Substitutions in a nanobody against a bacterial PepSY domain-containing protein

The target is a PepSY domain-containing protein from Bacteria, and the binder is a nanobody; residues are numbered sequentially along each chain.

Target sequence: MKHAVAVLAALLLHPSISCADDAWRITTRGYGPIRAGMTPAEAARLMGTRLKTFEDRPMDAFCDDLSPEKGFEGVSLMVQNGRITRVVLSKPTARTLSGIQVGDSTARLKQVFGARLEIQPHKYDDDGFYYFVWEQGKRFGVKFEIGGNRVTEIYAGDESIRYVEGCS
Starting nanobody sequence: QVQLQESGGGLVQPGGSLRLSCAASGFTFSDYDMRWYRQAPGEEREFVAFIWYDGSITNYADSVKGRFTISRDNGKNTLYLQMNSLKPEDTAVYFCVARFIGGRYSWGQGTQVTVSS

The predicted pose of the binder on its target:
């Protein structure tokens, strides 16, 4: 009886999410099997698609962003010195383990994380913010970019999630 | 190559209106959030407005709320800023900005708006 209730409660918290979608969740270390510290080649194999730069130009050796050629809409990987440092989602392609996705309200974000949120004003937007949830030691975390009281992007990975303007 | 070309700036009297346009090319315009920024001489660049890739969400700086309207036409790869009830403090160079995934910005050259009697 207690096990059946717990299973039912878990299903109510994840409506319309398949088992495959559960495997591709946003964590402090990355996105599904994609983790900060991996090479682009490892990530491409796990994603089943080629990873490409913006406009398919040669990748910068020091810092660049890669996107899947097929699938994973709104996903980008920052690569520094040959290693992935963060994953970024700009569309509601996936959820965090706690169920947050792009488009969710700031009220929901505060309800879910509460005092764990480190909140910083957005560099450019008067009503924008950066919300961080860090692992202890702040080596890895999730950043929620906020605009119009909605999550506009979700970043996951190492300290590179602090970067405001990417590799530029 | 990403190209952002602003137009529609000029000299206008206080209380007047202007409509800025930004023609975009070299990327899939409908995939990306767009923004307007402005910069007065000797000041840092200031956020004006943003619009989501599909137009469903907009936001404005407090100083322009109720007077300015951001919009986009994804069929024409064009971003707009309708500026009404202009004030001398709106005088600035206005920049069209494409925000790529992960916070990479591409900036237009800017268009001058001068509000003066």
């Amino acid at each position: 009886m207690k096990h059946a209730v717990a299973v039912l409660a878990a299903l109510l918290l994840h409506p319309s999410i398949s088992c495959a979608d559960d495997a591709w969740r946003i964590t402090t270390r990355g996105y599904g099997p994609i983790r900060a510290g991996m090479t682009p080649a490892e990530a491409a194999r796990l994603m089943g698609t080629r990873l490409k730069t913006f406009e398919d130009r040669p990748m910068d050796a020091f810092c660049d962003d890669l996107s899947p050629e097929k699938g994973f809409e709104g996903v980008s990987l920052m690569v520094q010195n040959g290693r992935i440092t963060r994953v970024v989602l700009s569309k509601p392609t996936a959820r965090t383990l706690s169920g947050i996705q792009v488009g969710d309200s700031t009220a929901r974000l505060k309800q879910v994380f509460g005092a764990r949120l480190e909140i910083q004003p957005h560099k450019y937007d008067d009503d924008g913010f950066y919300y961080f949830v860090w692992e202890q030691g702040k080596r890895f975390g999730v950043k929620f970019e906020i605009g119009g009281n909605r999550v506009t992007e979700i970043y996951a990975g190492d300290e590179s999630i602090r970067y405001v303007e990417g590799c530029s | 190559q990403v190209q952002l070309q602003e137009s529609g700036g000029g000299l206008v009297q206080p209380g007047g209106s202007l409509r800025l346009s930004c023609a975009a090319s070299g990327f899939t315009f409908s995939d990306y959030d767009m923004r307007w920024y402005r910069q007065a001489p000797g000041e840092e660049r200031e956020f004006v407005a943003f619009i989501w890739y599909d137009g469903s969400i907009t936001n404005y700086a407090d100083s322009v709320k109720g007077r300015f309207t951001i919009s986009r036409d994804n069929g024409k790869n064009t971003l707009y800023l309708q500026m009404n009830s202009l004030k001398p403090e709106d005088t600035a160079v206005y920049f069209c900005v494409a925000r790529f995934i992960g916070g990479r910005y591409s900036w237009g050259q800017g268009t001058q708006v001068t509000v003066s009697s």

The structures, and the effects of the substitutions on them, were computed from models of the interface; nothing here was measured in an experiment.

1. The first mutant carries N59K, in CDR2 of the starting design. N59 packs on the target's G148, in a loop. Predicted affinity falls, so the starting design remains the best design so far. The model cannot place K59 reliably against the target. Lysine is longer and more flexible than asparagine, and probably gives up the compact packing on G148.

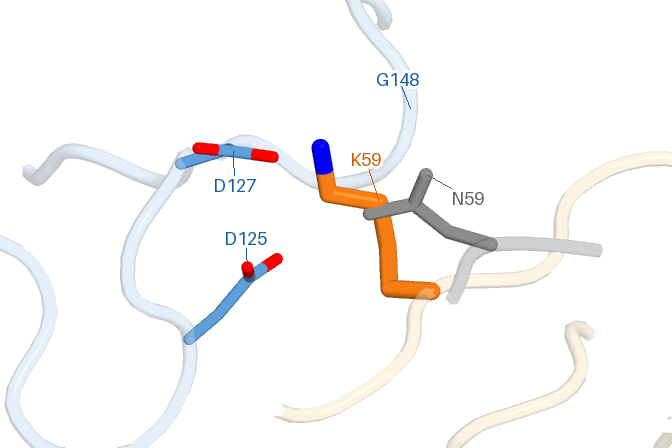
N59K in close-up, with the old side chain in gray, the new one in orange and the target's D125, D127 and G148 in blue. In every panel, a dashed line is a polar contact in that particular model; the text goes by what most predictions agree on, which may be fewer bonds.

2. Y53A, also in CDR2, is made from the starting design. Y53 lays its ring against the target's K91. With alanine there, predicted affinity is about level, and the substitution is not carried forward. A53 makes no lasting contact with the target, and the neighboring binder residue W52 loses its packing on V102. The likely inference is that the tyrosine's contact with K91, though visible, contributes little.

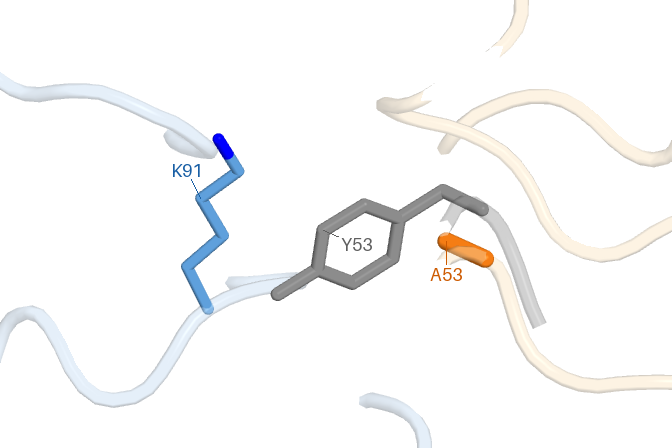
Y53A in close-up, with the target's K91.

3. Next comes G102T in CDR3, again on the starting design. G102 has no side chain; its backbone hydrogen-bonds to R86 and E153 of the target. Predicted affinity falls for this mutant, and the starting design is kept. T102 has no dependable position in the model. Threonine brings a branched side chain to a spot where glycine had none, and that added bulk probably disturbs the close backbone contact.

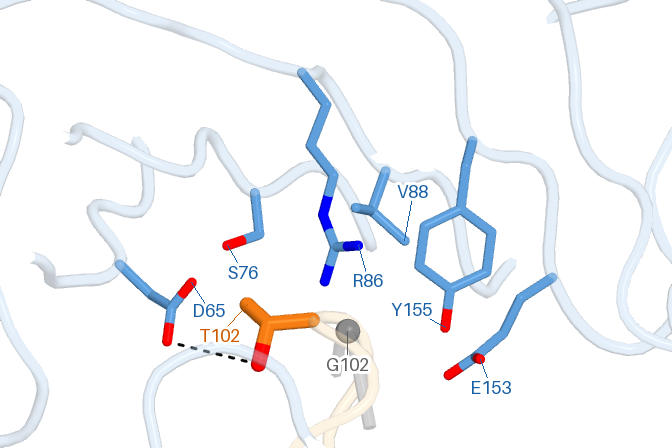
G102T in close-up, with the target's D65, S76, R86, V88, E153 and Y155.

4. R99S changes another CDR3 residue of the starting design. R99 forms salt bridges with the target's E145 and E153 and a hydrogen bond to Y155. The computed result is a loss: predicted affinity falls, and the arginine stays. S99 is not placed with any confidence. Serine is short and uncharged, so it cannot replace the salt bridges to the two glutamates, which is the probable cause.

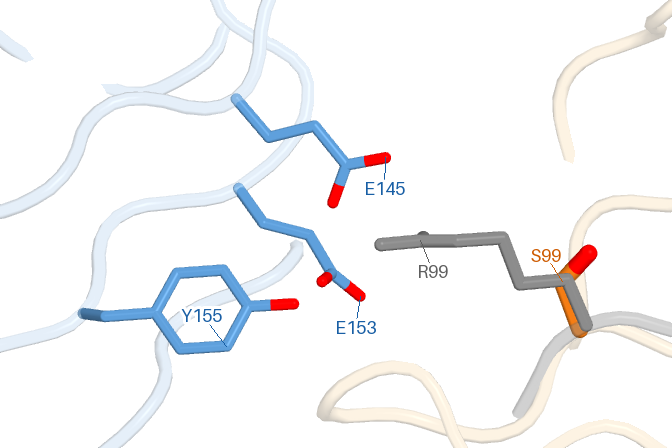
R99S in close-up, with the target's E145, E153 and Y155.

5. In G26A, the substitution lies in CDR1 of the starting design, where G26 only grazes the target's E55. Predicted affinity hardly moves, and the starting design is retained. A26 keeps no lasting contact with the target. A single added methyl group at the edge of the interface probably has little to act on.

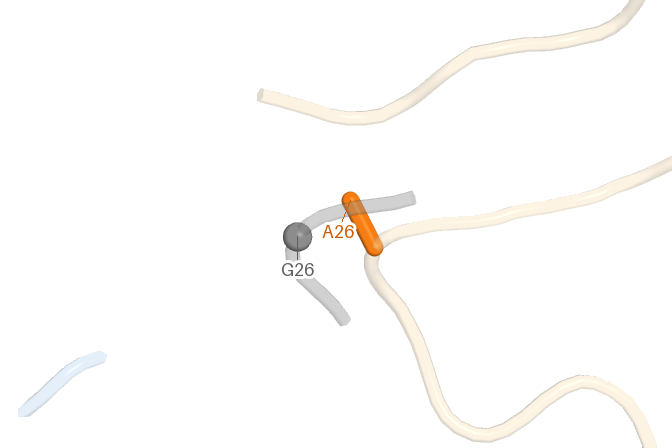
G26A in close-up; no target residue is close enough to be drawn.

6. G102L returns to the CDR3 glycine whose backbone hydrogen-bonds to the target's R86 and E153, still in the starting design. Here too predicted affinity falls, and the glycine is kept. The model gives L102 no reliable placement. Leucine is greasy where threonine is partly polar, yet both do worse, which suggests that the presence of a side chain matters more than its polarity.

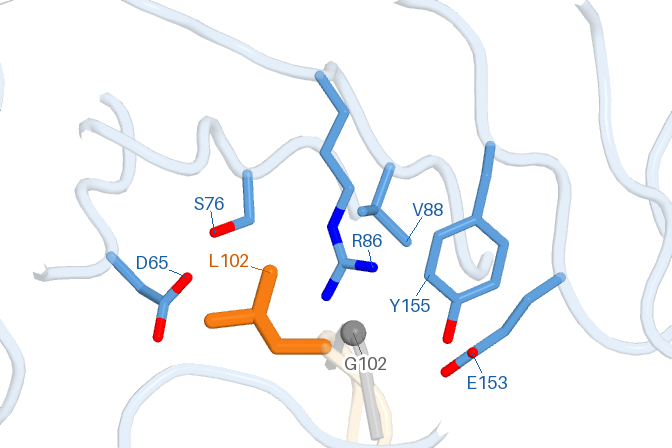
G102L in close-up, with the target's D65, S76, R86, V88, E153 and Y155.

7. The G102F mutant puts an aromatic ring at the same position of the starting design, in place of the glycine that meets R86 and E153 through its backbone. Predicted affinity falls once more, leaving the starting design as the best so far. F102 cannot be positioned with confidence. Its large ring probably has no room where the backbone itself lies against the target.

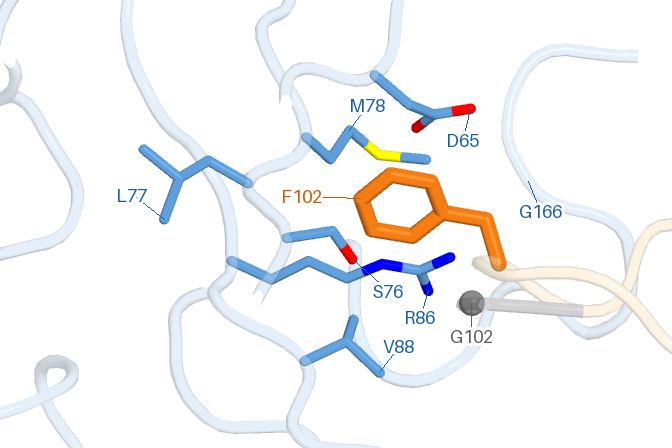
G102F in close-up, with the target's D65, S76, L77, M78, R86, V88 and G166.

8. Two substitutions are combined on the starting design: N59R in CDR2 and F100W in CDR3. N59 packs on the target's G148, and F100 packs on F54. Together they lower predicted affinity, and neither is carried forward. Neither R59 nor W100 finds a trustworthy position. Both new side chains are larger than the old ones, so crowding is a plausible cause, but the pair cannot show which substitution does the harm.

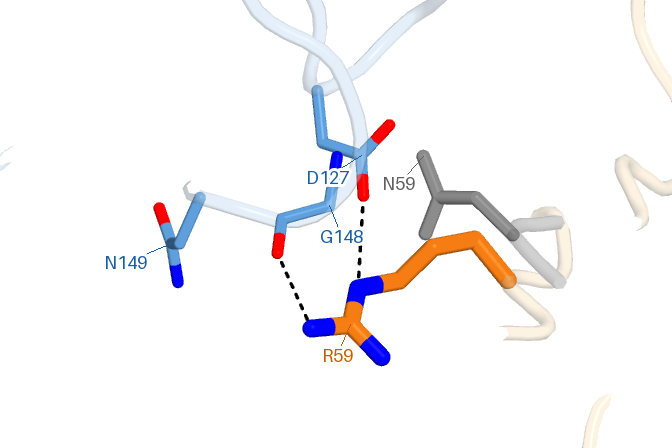
N59R in close-up, with the target's D127, G148 and N149.

9. R99K, on the starting design, revisits the CDR3 arginine that bridges to the target's E145 and E153 and hydrogen-bonds to Y155. Predicted affinity rises, and this mutant becomes the best design so far. K99 keeps both salt bridges but not the hydrogen bond to Y155, while the binder's N59 gains a hydrogen bond to D127. Retaining the positive charge probably explains why lysine is tolerated where serine is not; why it surpasses arginine is less clear from the contacts.

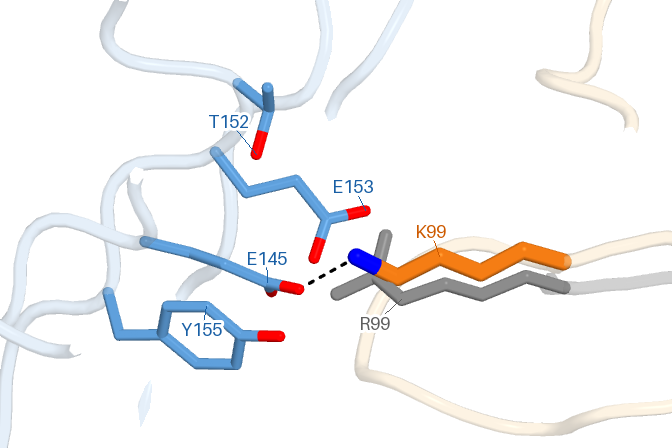
R99K in close-up, with the target's E145, T152, E153 and Y155.

10. R104P is added to the design carrying K99. R104, in CDR3, packs on the target's F54. Predicted affinity rises sharply, and P104 joins K99 in the best design so far. The proline packs on G166 instead, and at the binder's first residue, Q1, the backbone gains a hydrogen bond to E55. Proline is more rigid than arginine, so it may help hold the loop in a shape that suits the target.

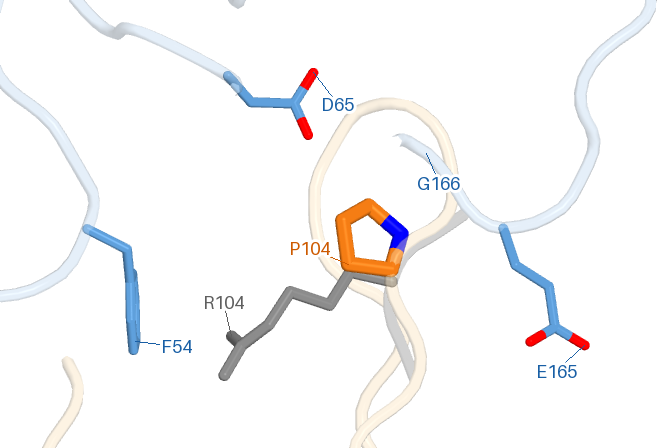
R104P in close-up, with the target's F54, D65, E165 and G166.

11. Y32I and D33N enter together in CDR1, on the design with K99 and P104. Y32 has no lasting contact with the target, and D33 only brushes T152. The pair brings a further rise in predicted affinity, and both are carried forward. I32 still touches nothing consistently, and N33 brushes T152 just as the aspartate did. Elsewhere, K99 gains a hydrogen bond to Y155. The direct contacts of the two new residues do not explain the gain, and it cannot be divided between them.

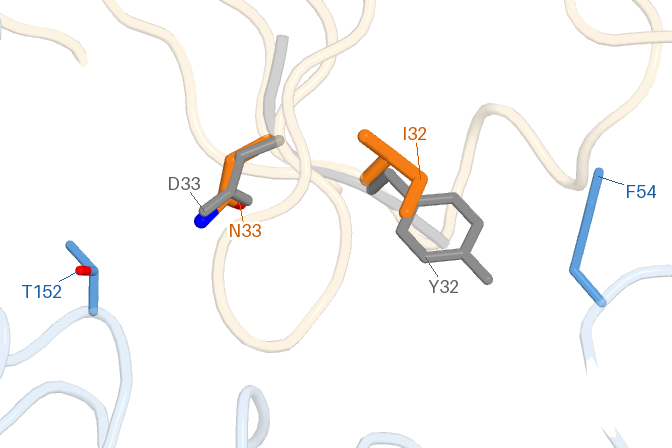
Y32I and D33N in close-up, with the target's F54 and T152.

12. G102S and Y105K, both in CDR3, are tried on the design from the previous paragraph. By now the backbone of G102 hydrogen-bonds to the backbone of the target's G166 as well as to R86 and E153, and Y105 packs on Y124 and E165. Predicted affinity falls steeply, and both original residues are kept. Neither S102 nor K105 has a dependable position. Even serine's small side chain may be too much at 102, and lysine lacks the aromatic ring of Y105, but the two effects cannot be separated.

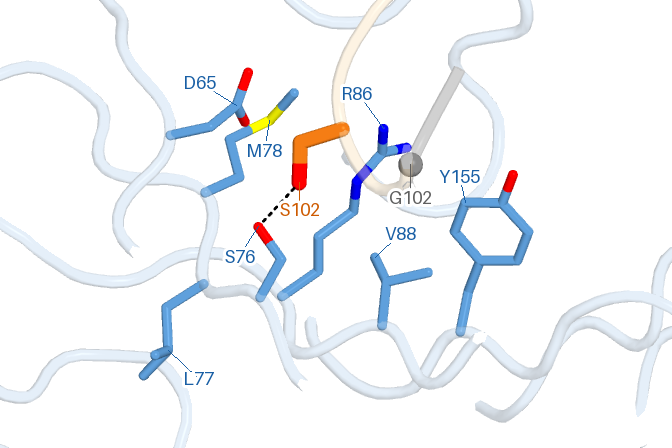
G102S in close-up, with the target's D65, S76, L77, M78, R86, V88 and Y155.

13. I101A trims a CDR3 side chain in the same best design. I101 packs on the target's G74, S76, V88 and S90. Predicted affinity falls, and the isoleucine stays. A101 makes only slight contact with S76, V88, S90 and E153. Alanine is too small to fill the space isoleucine occupies, so lost hydrophobic packing is the likely reason.

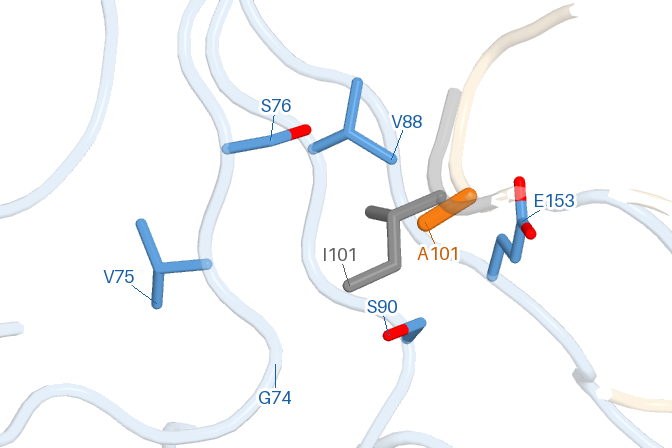
I101A in close-up, with the target's G74, V75, S76, V88, S90 and E153.

14. F100Y alters the neighboring CDR3 residue, again in the best design so far, where F100 now makes only slight contact with the target's E153. The substitution lowers predicted affinity and is dropped. Y100 touches E153 as lightly as before. Y105 gains a hydrogen bond from its backbone to E165, but P104 loses its packing on G166. That lost packing may outweigh the new bond.

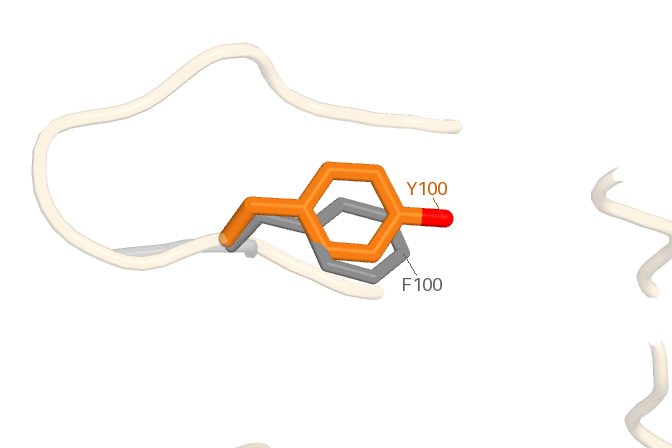
F100Y in close-up; no target residue is close enough to be drawn.

15. G103Q replaces another CDR3 glycine of that design. G103 lies lightly against the target's E153, Y155, V164, E165 and G166. A steep drop in predicted affinity follows, and the glycine is retained. Q103 does form a hydrogen bond to D65, and I101 picks up packing on V75 and L89. In exchange, G102 loses its backbone bond with G166 and F47 its packing on D125, while E46 no longer sits near the like-charged D126. The bulk of glutamine probably displaces the contacts around it, at a cost its new bond does not repay.

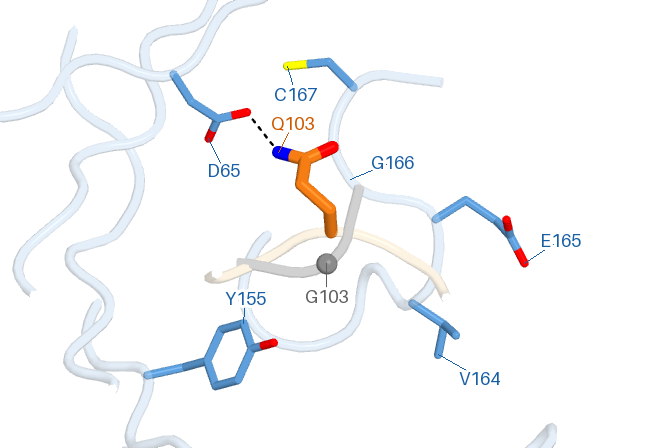
G103Q in close-up, with the target's D65, Y155, V164, E165, G166 and C167.

The best design overall is the one carrying Y32I, D33N, R99K and R104P, with a predicted affinity far above that of the starting design.

Final nanobody sequence: QVQLQESGGGLVQPGGSLRLSCAASGFTFSDINMRWYRQAPGEEREFVAFIWYDGSITNYADSVKGRFTISRDNGKNTLYLQMNSLKPEDTAVYFCVAKFIGGPYSWGQGTQVTVSS

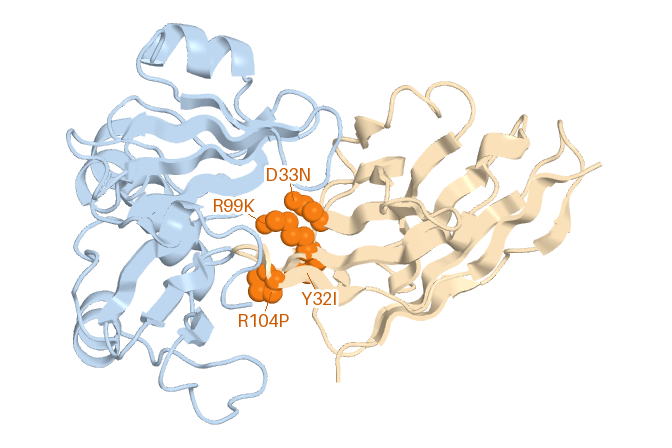
The whole final complex, with the target in pale blue, the binder in pale orange and the side chains that differ from the start as orange spheres.

What the predictions favor for this target is a CDR3 that lies close against it. Position 99 needs a positive charge to meet E145 and E153; lysine is preferred to arginine, and serine fails. Position 101 calls for a bulky hydrophobic side chain such as isoleucine, packed among G74, S76, V88 and S90. Positions 102 and 103 are best left as glycine: threonine, leucine and phenylalanine each do worse at 102, serine does so alongside Y105K, and glutamine does worse at 103 despite a new hydrogen bond. Proline suits 104, where it packs on G166. Phenylalanine is preferred to tyrosine at 100, while tryptophan there was tested only together with N59R.

In CDR2, asparagine at 59 is compact and polar, beside G148 and D127. Lysine is disfavored there, and arginine is doubtful, having been tried only with F100W. Position 53 tolerates alanine, as does position 26 in CDR1, so neither seems to carry much of the interface. Isoleucine at 32 and asparagine at 33 help as a pair, for reasons the contacts do not show. The aromatic Y105 is worth keeping, though its replacement by lysine was never tested alone. Above all, the predictions advise against adding bulk where the binder's backbone meets the target, and against giving up the positive charge that faces the two glutamates.